# A minibinder against molybdopterin synthase

The target is the molybdopterin synthase catalytic subunit from a Planctomycetota bacterium.

Target sequence: MASPSSPLRIRHARIHDGPLRGDLVSPAALIAPGHGALTSFLGVVRDHSRGRTVTALHYECYRPMAQKVLAALIDESAARFDRDLSASIVHGLGPMVPGDVALAIHVGSAHRAAALDACRHLIERIKQDLPMWKRERSADGTDAWLAGS

Starting binder: MILSLLKKLLKAEKFFTDEELIEFIRELARRHASRVREALKEGGREGREARKVIRELLRRAAEALKRIESSPEEEKEFYEDVKRLLEAVKEAER

Folding the sequences together gives this model.
Amino acid sequence: MASPSSPLRIRHARIHDGPLRGDLVSPAALIAPGHGALTSFLGVVRDHSRGRTVTALHYECYRPMAQKVLAALIDESAARFDRDLSASIVHGLGPMVPGDVALAIHVGSAHRAAALDACRHLIERIKQDLPMWKRERSADGTDAWLAGS
Amino acid sequence: MILSLLKKLLKAEKFFTDEELIEFIRELARRHASRVREALKEGGREGREARKVIRELLRRAAEALKRIESSPEEEKEFYEDVKRLLEAVKEAER
């Protein structure tokens, strides 16, 4: 609906089945001539947590709510840091192993301070507010359910 | 475990329309009733917090029903869907 040269305001929030690979971890879709800064964060499944060796992980969420929260956090970040902000967030769902990418955040802005600040803000708010939980399998074969991403 | 998710639902409520909140509570009651019932019956702090959070979610959904001026049929359907959840809260407090 924008007039002839509105900045790209990509506001993409998605829950994806499985680990993120290929184009899902790439910021390329947010490259725009009106945005001089583009930053990314990849949340990678680690092989340790809470003093334990992790061998597998399974993410679960209530998908409609998780998608709504991600979209709302992007809108909030744009309002706070740069209203022409572009952002893309994809969170993986289901089984994963150490080394898999579970979360990809890309932020584009005219200025690097806004892009970096918004990206950090999104990481923190996703950990606090995204209704996601995970089951971690430890090397001794036990499982633990944890809140958050 | 379910308590952490319930708390996040309560915190995230501000991101939803009244209609979305009503539907989330119906889905919680229909799809997760057994997990919620178990949390409501836990003793000590965890059980008390679960009962508190569920009561608040139900209260907010009732207010949402008023704000959208739902029909008597829509209200009846909502309360039928959440009936077992309401009964579980009452039983857990006895």

All structures and effects described here are computational predictions about the binding interface, not measurements.

## The binder's first and second helices

The first design carries Leu9Ile in helix 1 and Arg35Trp in helix 2, and is predicted to bind about as well as the starting binder. The start has no reliable placement on the target, so there are no old contacts to compare. In the variant, Trp35 lies against the target's Trp133 and Trp145, while Ile9 grazes target Met65 and Pro131. These contacts bring no clear advantage, and the start remains the running best.

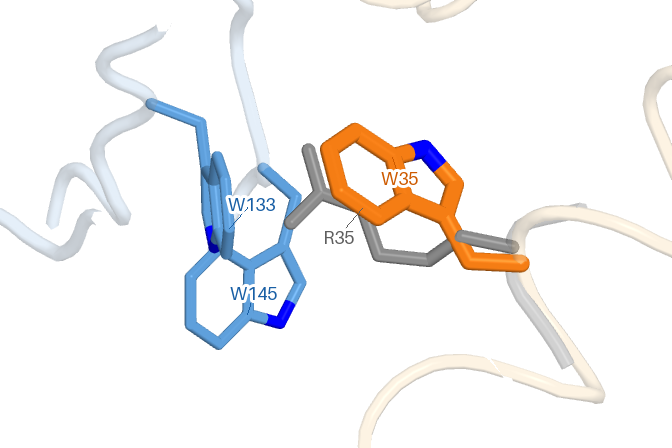
Arg35Trp beside target Trp133 and Trp145, with the old side chain in gray, the new one in orange and target residues in blue. In every panel, a dashed line is a polar contact in that particular model; the description keeps to bonds found in a majority of the models.

With Lys14Gln in helix 1 and Glu20Tyr in helix 2, predicted binding appears diminished. Both mutations replace a charged side chain with a neutral one, but this variant's placement is also uncertain, so contacts cannot explain the loss.

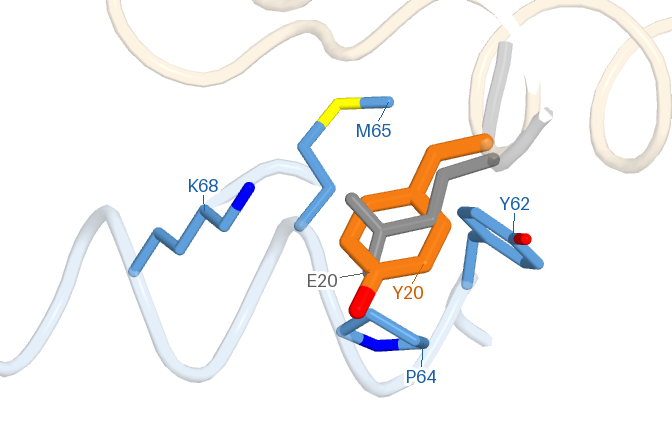
Glu20Tyr with target Tyr62, Pro64, Met65 and Lys68.

The design combining Leu5Gln and Glu27Lys may well bind less tightly than the running best, according to the prediction. Helix 1 loses a hydrophobic side chain and helix 2 has a charge reversed. Without a trustworthy pose, neither change can be tied to a contact.

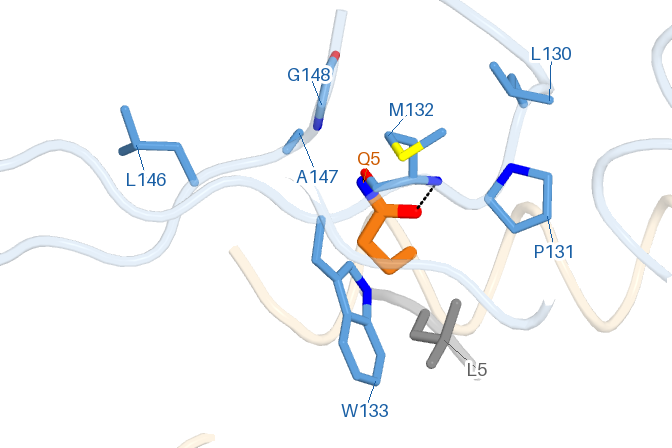
Leu5Gln with target Pro131, Met132, Trp133 and Ala147.

Set against the running best, the variant with Phe15Lys, Glu20Asp and Arg84Glu ranks lower for computed binding. It trades a helix 1 ring for a positive charge, shortens an acid in helix 2 and reverses a charge in helix 4. How it sits on the target is unresolved, as is the cause.

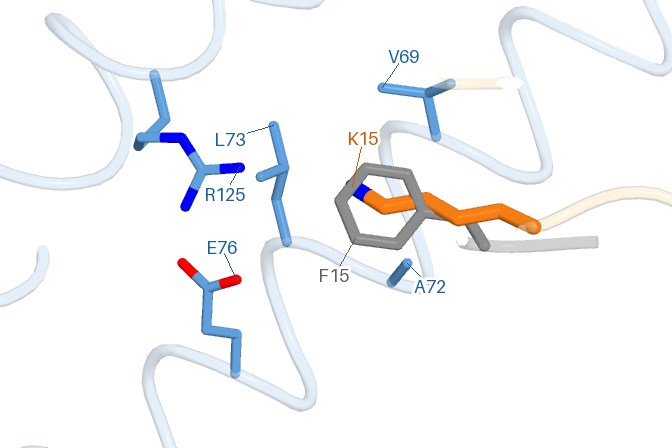
Phe15Lys with target Val69, Ala72, Leu73, Glu76 and Arg125.

Given Ile2Leu and Lys14Arg in helix 1 and Phe24Tyr in helix 2, the next design is expected to roughly equal the running best. Unlike the start, it can be placed: Leu2 rests on target Trp133, Tyr24 meets target Tyr62 and Met65, and Arg14 finds no lasting partner. Plausible contacts need not mean an improvement, and these mutations are left behind.

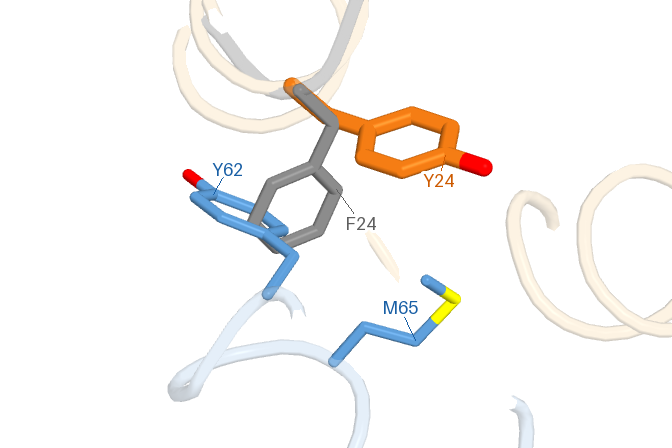
Phe24Tyr with target Tyr62 and Met65.

## The middle of helix 1

Together, Lys8Arg and Glu20Arg make the binder's predicted binding worse. The first keeps a positive charge in helix 1, while the second reverses a negative one in helix 2. No dependable pose emerges to show which matters.

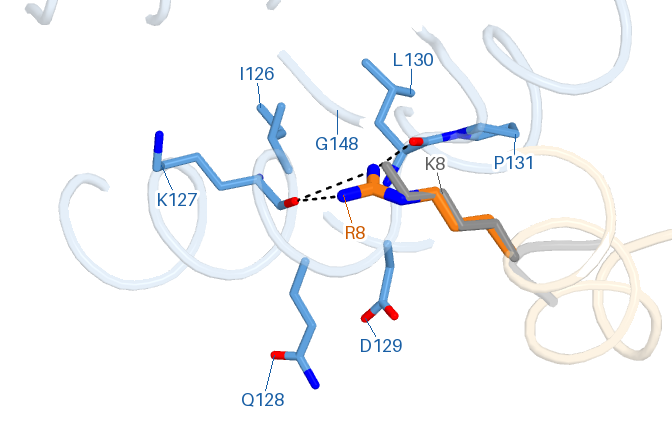
Lys8Arg with target Lys127, Gln128, Asp129, Leu130 and Pro131.

In the presence of Lys8Phe, Phe16Met and Glu27Arg, modelled binding appears weaker. Helix 1 gains a ring, the following loop loses one, and position 27 again becomes positive. The complex remains too uncertain for a structural explanation.

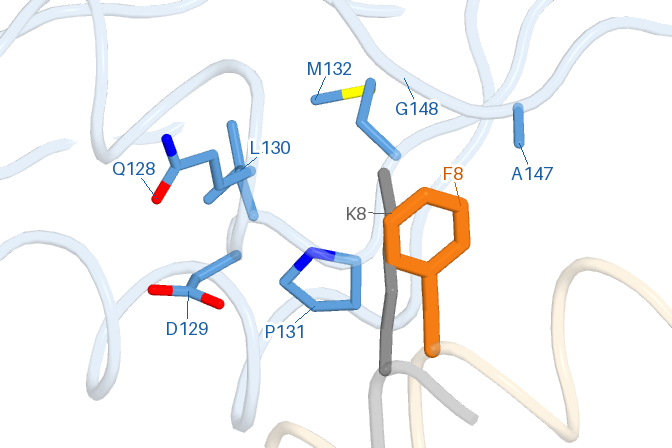
Lys8Phe with target Gln128, Asp129, Pro131 and Ala147.

The Lys11Asn and Arg35Lys variant may well bind as tightly as the running best, judging by the prediction. Asn11 only brushes target Asp129, and Lys35 in helix 2 makes no consistent contact. Neither offers the target much, and the start is still the running best.

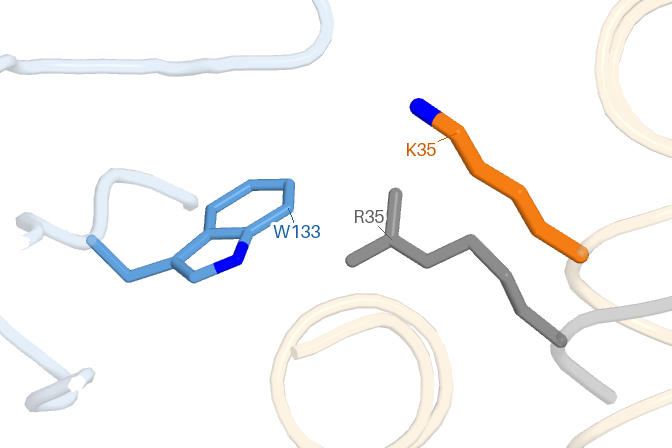
Arg35Lys with target Trp133.

Compared with the running best, the design with Leu9Tyr and Glu20Ala ranks lower for predicted binding. It adds bulk to helix 1, removes an acid from helix 2 and has no settled placement. Tyrosine, aspartate, arginine and alanine at binder position 20 have now all accompanied losses. Glutamate may be useful there, although it has never been changed alone.

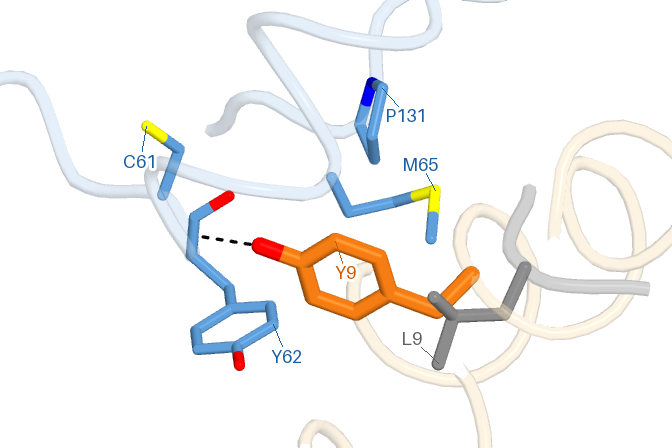
Leu9Tyr with target Cys61, Tyr62, Met65 and Pro131.

## Around the target's Tyr62 and Met65

Given Leu9Ser, Phe15Leu and Glu23Asp, the variant is expected to surpass the running best in binding. An uncertain placement gives way to a defined one. In helix 1, Ser9 sits against target Met65, while Leu15 contacts target Lys68, Val69 and Ala72 and hydrogen-bonds to that lysine through its backbone. In helix 2, Asp23 lies against target Tyr62.

Each new side chain is smaller than the old, which may let the helices settle closer to the target, but no single mutation can take the credit. All three are carried forward in the new running best.

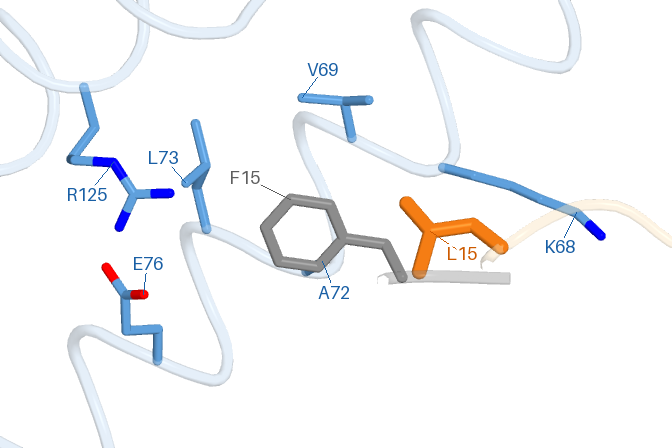
Phe15Leu with target Lys68, Val69 and Ala72.

Adding Phe16Leu and Glu27Phe is predicted to make binding far better. In the loop, Leu16 keeps the contacts that phenylalanine had with target Tyr62 and Met65. In helix 2, Glu27 had no steady partner, whereas Phe27 lies against target Glu60, Cys61, Tyr62 and Trp133. A ring plausibly suits this partly aromatic surface better than an acid does, especially beside the target's own glutamate. That is an inference, since the two mutations arrive together.

Elsewhere, the binder's Leu5, Glu20 and Leu28 gain contacts with target Ala147, Pro64 and Trp133, respectively. Binder Met1 stops packing against target Trp145, Leu15 leaves target Ala72, and Lys8 loses its hydrogen bond to the backbone of target Leu130. This design becomes the running best.

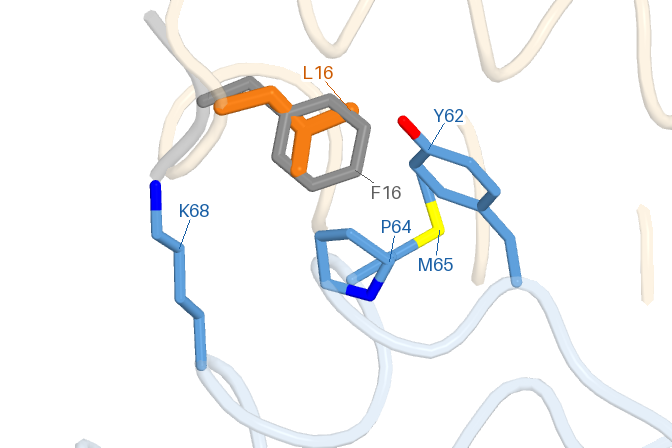
Phe16Leu with target Tyr62, Pro64, Met65 and Lys68.

## Around the target's Glu60 and Trp133

With Phe24Leu and His32Arg, both in helix 2, computed binding appears diminished. Phe24 reached target Tyr62 and Met65, but Leu24 reaches only the tyrosine. His32 lay against target Trp133 and Trp145; Arg32 keeps the former, and also packs against target Glu60 and forms a salt bridge with it. Meanwhile, binder Phe27 loses target Glu60 and Trp133, and Leu15 loses its backbone hydrogen bond to target Lys68. The new salt bridge seems not to repay these losses, and both mutations are dropped.

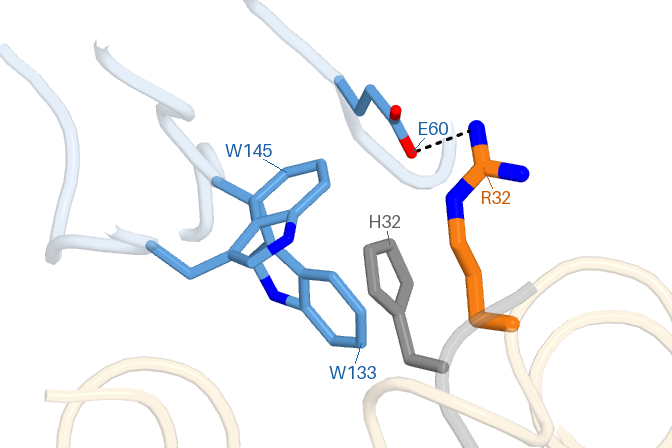
His32Arg with target Glu60, Trp133 and Trp145.

As modelled, the Met1Ser and His32Gln variant may well bind as tightly as the running best. At the binder's tip, Met1 only skimmed target Leu146 and Ala147, and Ser1 skims just the alanine. Gln32 keeps target Trp133, gives up Trp145 and hydrogen-bonds to Glu60, while binder Leu16 picks up target Pro64. Gains and losses may cancel, and the running best stands.

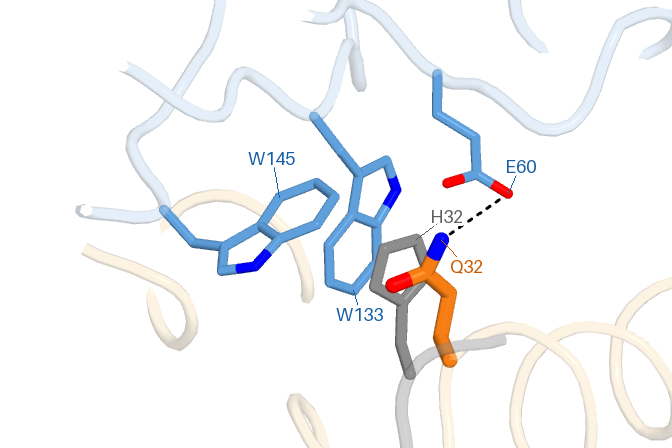
His32Gln with target Glu60, Trp133 and Trp145.

Benchmarked against the running best, the design with Met1Ser, Ile2Met and Glu13Leu ranks about equally for predicted binding. Ser1 again grazes target Ala147. In helix 1, Met2 rests on target Trp133 as isoleucine did, and Leu13 touches target Met65 as faintly as glutamate did. Binder Arg31 gains packing against target Glu60, while binder Arg35 loses its contact with target Trp133. The new side chains largely repeat the old contacts, and none is kept.

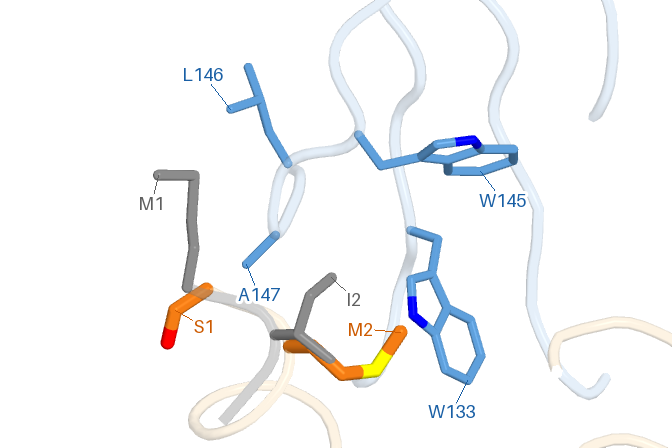
Ile2Met and Met1Ser with target Trp133, Trp145, Leu146 and Ala147.

Given Glu13Leu and Arg31Glu, the variant is expected to roughly match the running best in binding. Leu13 again hardly reaches target Met65. In helix 2, the salt bridge from Arg31 to target Glu60 is replaced by neighbouring negative charges, and binder Phe27 loses contact with that same target residue. A new hydrogen bond from binder His32 to target Glu60 may compensate, but the contacts do not fully explain the tie. The running best is unchanged.

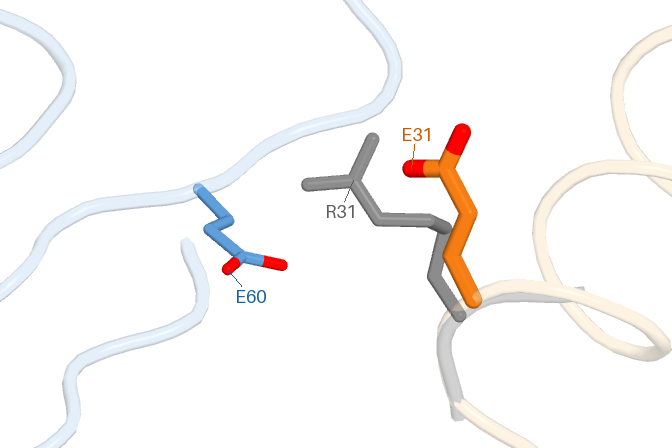
Arg31Glu with target Glu60.

## The whole interface

The best design overall carries Leu9Ser, Phe15Leu, Phe16Leu, Glu23Asp and Glu27Phe. It has a confidently modelled interface and is predicted to bind far better than the start.

Final binder: MILSLLKKSLKAEKLLTDEELIDFIRFLARRHASRVREALKEGGREGREARKVIRELLRRAAEALKRIESSPEEEKEFYEDVKRLLEAVKEAER

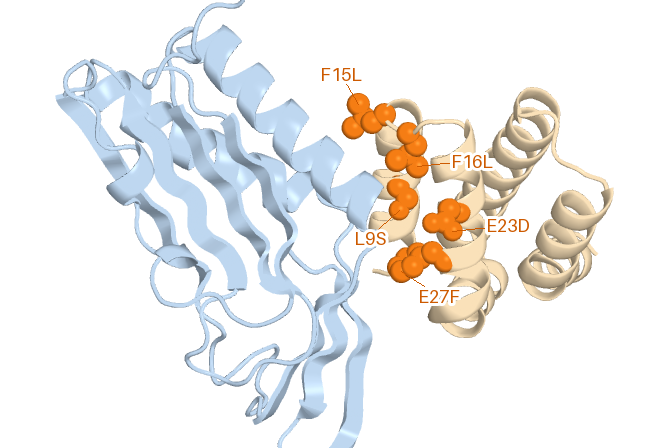
The final complex, with the target in pale blue, the binder in pale orange and side chains that differ from the start as orange spheres.

The predictions favor hydrophobic cover for the target's Tyr62, Met65 and Trp133. On the binder, Leu16 and Phe24 meet the first two, Ile2, Leu5 and Leu28 meet the tryptophan, and the Phe27 ring spans tyrosine and tryptophan. Small side chains at binder positions 9 and 12 fit against target Met65, and Leu15 fits against target Lys68 and Val69.

The favored design also has polar contacts. Binder Glu20 and Lys11 form salt bridges with target Lys68 and Asp129, respectively. Binder Asp23 hydrogen-bonds to target Tyr62, and Lys8 to the backbone of target Lys127. Binder positions 1, 2, 13 and 31 appear tolerant of the substitutions tried, and a salt bridge to target Glu60 seems dispensable.

The predictions argue against replacing the binder's Glu20 or Lys8, making position 5 polar, placing tyrosine at 9, putting a positive charge at 15 or 27, or pairing Leu24 with Arg32. Each of these cautions comes from combined mutations, so the role of any one remains an inference.